# Side-chain changes in a nanobody directed at an HPr domain

The nanobody covered a patch of an HPr domain-containing protein from Thermodesulfobacteriota, where helices presented aliphatic side chains and an arginine, and adjoining loops supplied a histidine and a glutamine.

Target sequence: MLKEKVIIENELGLHARPAAKLAEVARRFKARVYLKKGSRTAEASSILDVLTLACQKGSTVEIWAEGEEAERALKEIITLLRSKAP

Starting nanobody sequence: QLQLQESGPGLVKPSETLSLTCTVSGGSVSTGGSESSWIRQPPGKGLEWIGHILSSGSTDYNPSLKNRVTISVDTSKNQFSLKLSSVTAADTAVYYCARLDLGGDGDFSRGQGTLVTVSS

The two are predicted to dock like this:
């Protein structure tokens, strides 16, 4: 299990568009990826699950990855989450 | 707390326009810092983002839907809507409306989903 903390830089937070992109990226890898905010956990491949975190700009999110391609998945998802673009 | 409810025809003929409405209660569809979105799940497949409208009126759509999508807001009825033109059987799915409100500590609400079947 690999993990890393990231701060959400998107001006509108982790809203439905970046959540959809996150889910798309997470599905490319032989890995399961989870986002944690406080006590709440969401599977990255699920748009509706990710949205339940309601992350604003500046939110700290912990990313957990496990599986054959966990390291690659983690790196690409961190890059996505640090993006300020919608 | 917000409640969202999808409404519209459950059956649409190929080549016609799929039209759904999401009614928002317990809050305003036009609240600043909010996102109103449509998401769908085709049978046996994962969830797919259709598009959104922000409180500013700005829209953005999934490019895979090739400009067939229009999302709009009716503030007088506290609703937002989806139109998907030129439908085929591939557009059969459970359709969800969703609202993300990032004021305060953040809040997320969604409807229960409505099945729309595209069939002749």

All structures and effects on binding described here came from computational prediction, not from experiments. Numbering is sequential along each chain and follows no antibody scheme.

In the starting complex, binder Glu35 hydrogen-bonded to target His15 and the backbone of Ala16, while binder Asp60 formed a salt bridge with target Arg17. Framework residues lay against the target helices, and CDR3 reached target residues including Leu51, Ala54 and Gln56. Each variant was built on and compared with the baseline, the best design up to that point.

## L100T/G104N/F108R

L100T/G104N/F108R scored far below the baseline. Binder Leu100 had rested against target His15 and Ala54, binder Phe108 against target Leu51 and Thr52, and the binder's Gly104 backbone had hydrogen-bonded to target Gln56. The variant could not be placed reliably, possibly because polar side chains replaced two hydrophobic contacts.

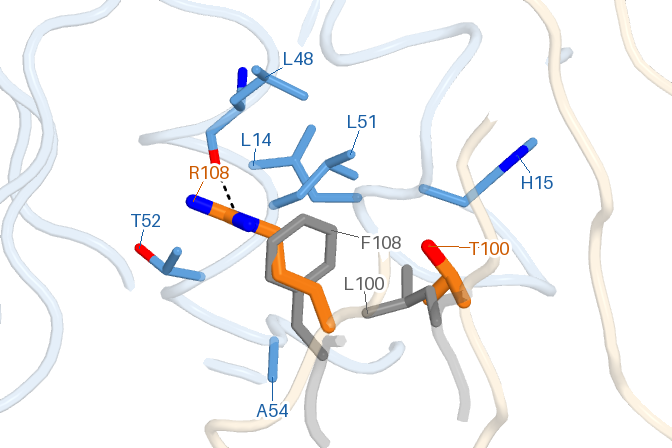
F108R and L100T near target His15, Leu51 and Thr52, with old side chains gray, new ones orange and target residues blue. Here and below, any dashes link polar atoms that lie close in one sampled model; some don't hold up in repeat predictions, and the text doesn't count them.

## E35H/G106Y

With E35H/G106Y, predicted affinity decreased sharply. The changes removed the binder carboxylate that bonded to target His15 and Ala16, and added a large ring where glycine had skimmed target Ala54 and Gln56. The complex was too uncertain to show which mattered.

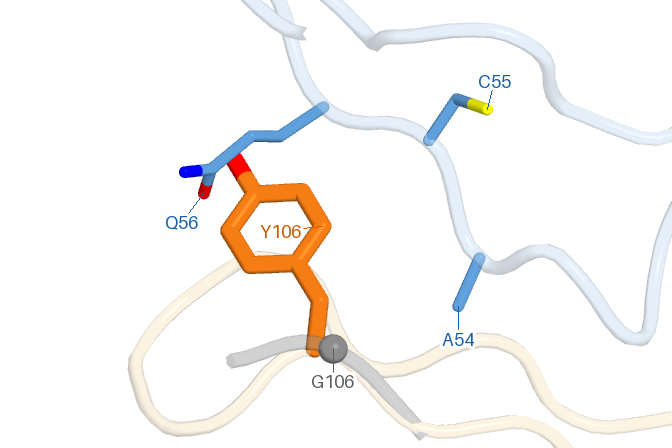
G106Y beside target Ala54, Cys55 and Gln56.

## D107V/F108I

D107V/F108I was computed to be strongly unfavorable. Binder Asp107 had only grazed target Ala54, whereas binder Phe108 had covered target Leu51 and Thr52. No dependable arrangement emerged, perhaps because isoleucine lacked the ring's reach.

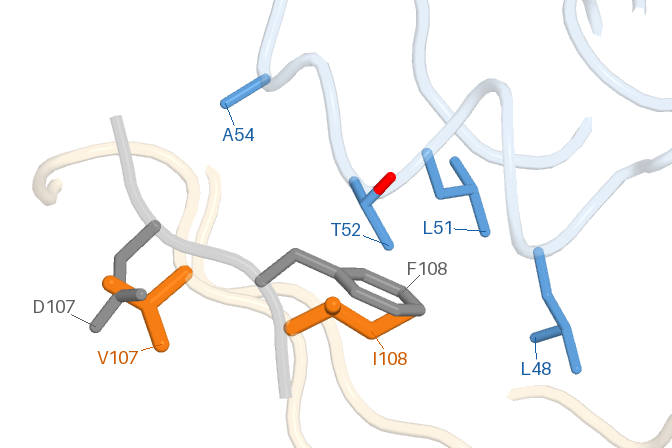
F108I and D107V near target Leu51, Thr52 and Ala54.

## L100D/F108L

L100D/F108L was predicted to diminish binding greatly, and its contacts were unresolved. Aspartate put a charge where binder Leu100 had met target His15 and Ala54, and leucine offered target Leu51 less surface than phenylalanine. Either could have been costly.

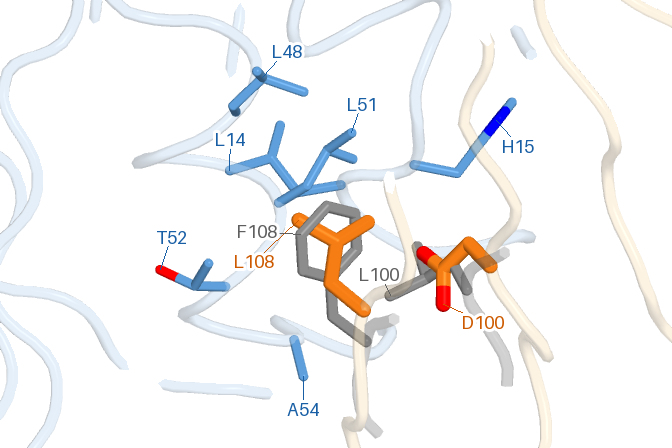
L100D and F108L near target His15, Leu51 and Ala54.

## E35L/L54D

E35L/L54D left predicted affinity about unchanged and was not retained. Binder Leu35 still touched target His15 but lacked glutamate's hydrogen bonds, and binder position 54 lost target Leu12. Elsewhere, binder Asp105 gained a backbone hydrogen bond with target Lys37, while binder Trp49 lost target Ala20. The glutamate's bonds thus appeared dispensable in this setting.

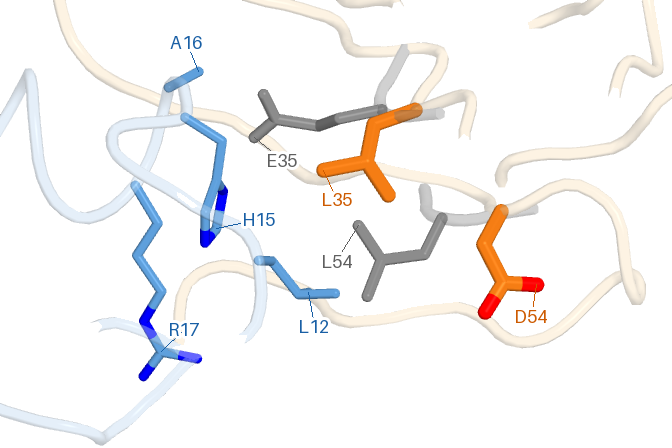
E35L and L54D near target Leu12, His15 and Ala16.

## L102M/F108I

L102M/F108I brought a large decrease in predicted affinity. Binder Leu102 had contacted target Leu12 and Gln56, so the variant altered a loop contact while also removing the ring over target Leu51. Its position on the target was uncertain.

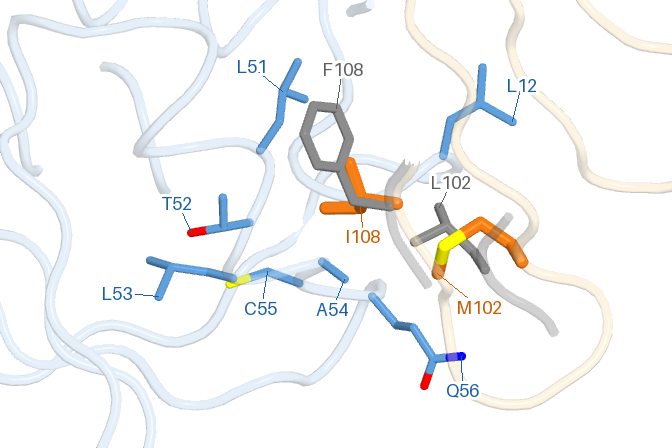
L102M and F108I superimposed on the baseline complex, near target Leu12, Leu51 and Gln56.

## L54I/G103K/G106A

L54I/G103K/G106A scored above the baseline and replaced it. Binder Ala106 settled against target Gln56, which glycine had only brushed, while binder Ile54 and Lys103 made no persistent contact. Binder Leu47 gained target Ser46, and binder Glu35 and Leu102 lost packing against target Ala16 and Leu12, respectively. The added methyl group was a plausible contributor, although no variant isolated it.

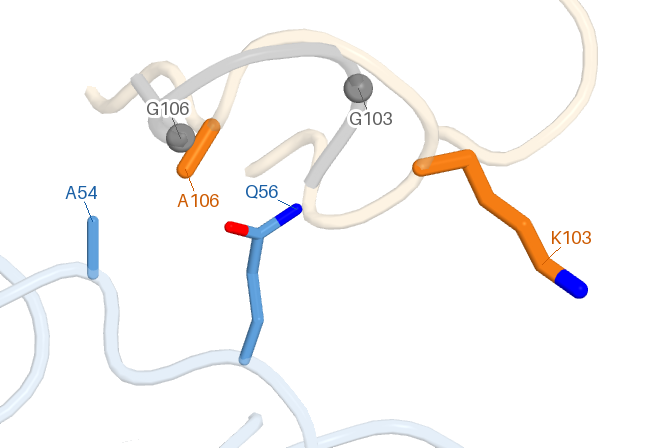
G106A and G103K near target Ala54 and Gln56.

## E35F/D60Y/Y61H

For E35F/D60Y/Y61H, the computed effect was highly unfavorable. Aromatic rings replaced the two binder acids that had engaged target His15, Ala16 and Arg17, whereas binder Tyr61 had been peripheral. Lost charge or added bulk may explain why no credible complex was found.

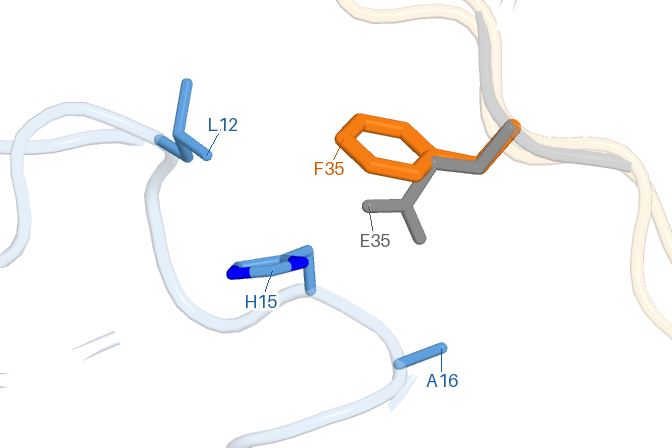
E35F superimposed on the baseline complex, near target Leu12, His15 and Ala16.

## S37R/D60L/G104S

Predicted affinity fell steeply with S37R/D60L/G104S, which had no well-defined placement. Leucine could not keep the salt bridge to target Arg17, and arginine brought positive charge near that residue, where binder Ser37 had grazed target Ala16. Serine also replaced the binder glycine bonded to target Gln56.

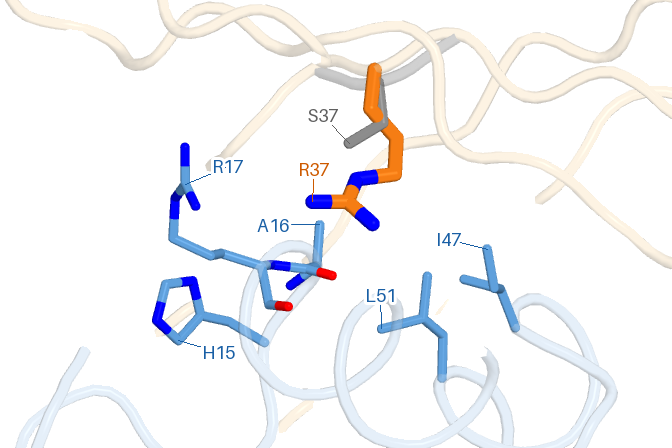
S37R superimposed on the baseline complex, near target Ala16, Arg17 and Leu51.

## S37T/D60E

S37T/D60E scored about level with the baseline, which was kept. Binder Thr37 made fuller contact with target Ala16, and binder Glu60 lay along target Arg17 with the salt bridge intact. The site apparently accepted an acid of either length.

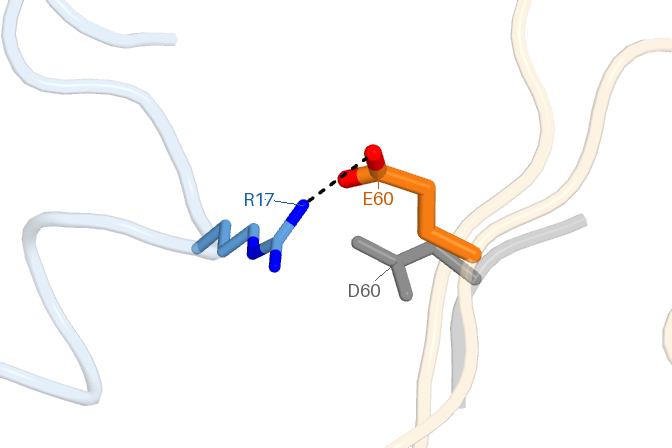
D60E beside target Arg17.

## H52R/D60S

H52R/D60S was predicted to diminish binding severely. Binder His52 had lightly touched target Ala16. Adding a cation there while removing the acidic partner of target Arg17 may have caused repulsion, though the new contacts could not be established.

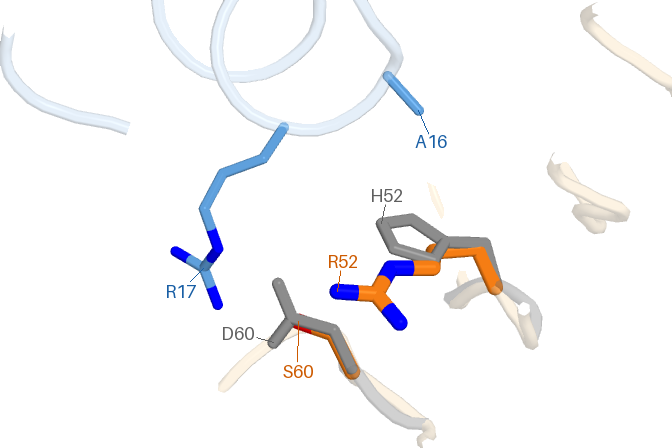
H52R and D60S superimposed on the baseline complex, near target Ala16 and Arg17.

## D60Q/A106T

The D60Q/A106T variant scored far below the baseline and gave no trustworthy geometry. Glutamine resembles the tolerated glutamate but is neutral, suggesting that target Arg17 favored a charged partner. Threonine might also have crowded target Gln56 where binder Ala106 had fitted.

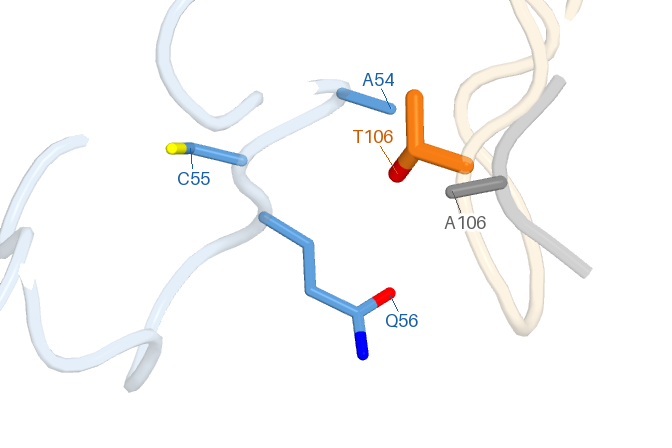
A106T beside target Ala54, Cys55 and Gln56.

## S37M/G104A

With S37M/G104A, predicted affinity increased greatly, and this variant became the baseline. Binder Met37 spanned target Ala16 and Leu51, whereas serine had scarcely reached the former, and binder Ile39 and Trp49 gained contact with target Ile47. The backbone hydrogen bond to target Gln56 shifted from binder position 104 to Lys103, and binder Leu47 lost target Ser46. The flexible, nonpolar methionine plausibly filled space between the helices, although it was not tested alone.

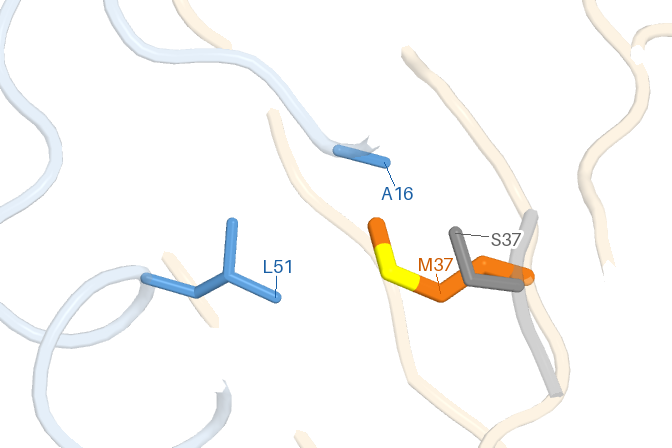
S37M near target Ala16 and Leu51.

## I54L/L102W

I54L/L102W was computed to be very unfavorable, with no reliable bound structure. Binder Ile54 had lacked a lasting contact, but binder Leu102 had by then nestled between the target segments Gly13–His15 and Ala54–Gln56. Tryptophan was probably too bulky for that niche.

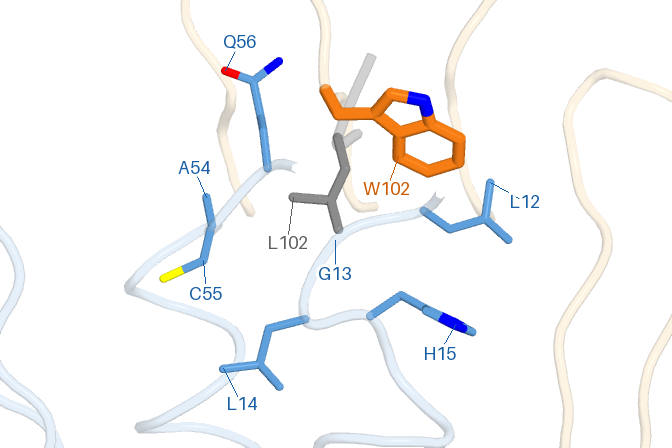
L102W among target Leu12–His15 and Ala54–Gln56.

## L102W/A104G

L102W/A104G markedly decreased predicted affinity. Binder Trp102 kept the backbone hydrogen bond to target Gln56 but leaned on target Leu12, giving up leucine's packing between the loops. Binder Gly104 took back the other Gln56 bond from binder Lys103. The vacated niche was the likelier cause of the large drop.

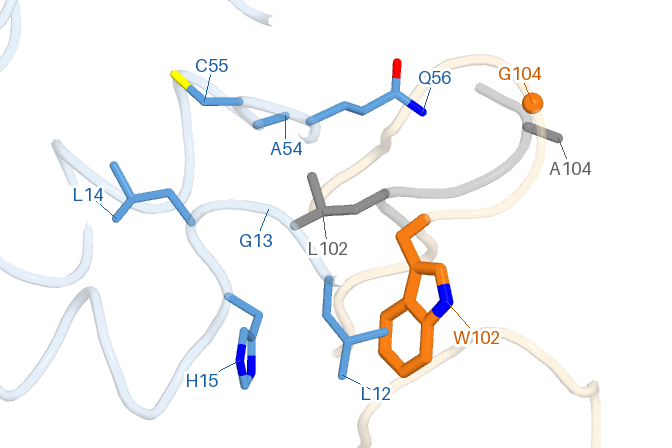
L102W and A104G near target Leu12, His15 and Gln56.

## E35G/L100F

E35G/L100F scored far below the baseline, and its orientation remained doubtful. Both original binder residues had flanked target His15. Glycine removed one side chain along with its hydrogen bonds, while phenylalanine may have overfilled the other's place.

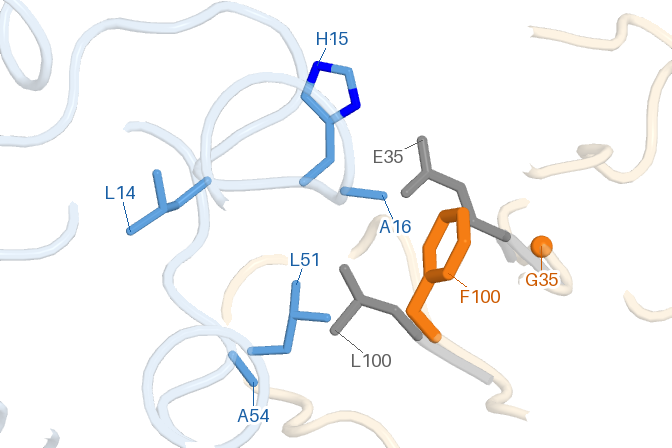
L100F and E35G superimposed on the baseline complex, near target His15, Ala16 and Ala54.

## A104G/D107S

A104G/D107S was predicted to boost binding and was carried forward. Binder Gly104 regained the backbone hydrogen bond to target Gln56 as binder Lys103 lost it. Binder Ser107, like aspartate, only skirted target Ala54. These contacts did not clearly explain the gain, but the result further implicated tryptophan in the L102W/A104G decrease.

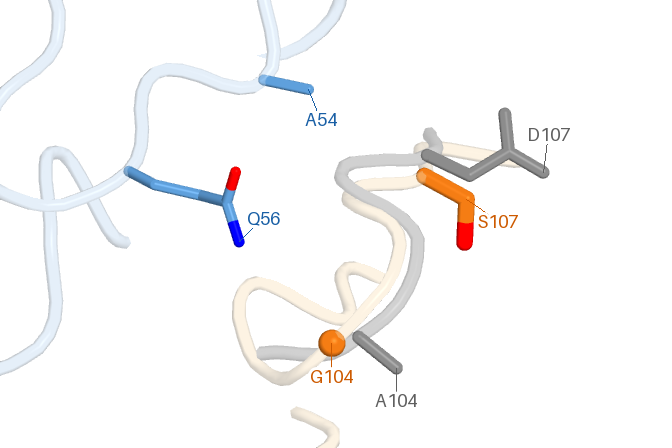
A104G and D107S near target Ala54 and Gln56.

## S37M/L54I/G103K/G106A/D107S

The best design carried these net changes and scored far above the starting nanobody, with a confidently predicted interface.

Final sequence: QLQLQESGPGLVKPSETLSLTCTVSGGSVSTGGSESMWIRQPPGKGLEWIGHIISSGSTDYNPSLKNRVTISVDTSKNQFSLKLSSVTAADTAVYYCARLDLKGDASFSRGQGTLVTVSS

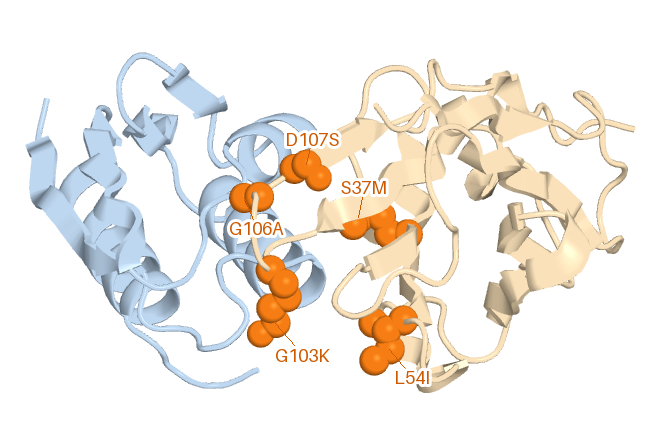
The final complex, with the target pale blue, the binder pale orange and side chains that differ from the start as orange spheres.

The predictions favored a hydrophobic center over target Ala16, Ile47, Leu48 and Leu51. The binder supplied it through a long nonpolar side chain at position 37, the ring of Phe108, and framework residues including Ile39, Leu47, Trp49 and Tyr96. Beside this center, target Arg17 was best matched by an acid at binder position 60, either aspartate or glutamate.

At the target loops, the predictions favored binder leucines at 100 and 102, glutamate or leucine at 35 against target His15, and small residues at 104 and 106, where CDR3 approached target Gln56 closely enough for backbone hydrogen bonds. They disfavored neutralizing binder position 60, replacing Phe108 or Leu100, and placing tryptophan at 102. Because every variant combined changes, these preferences remained inferences from recurring patterns.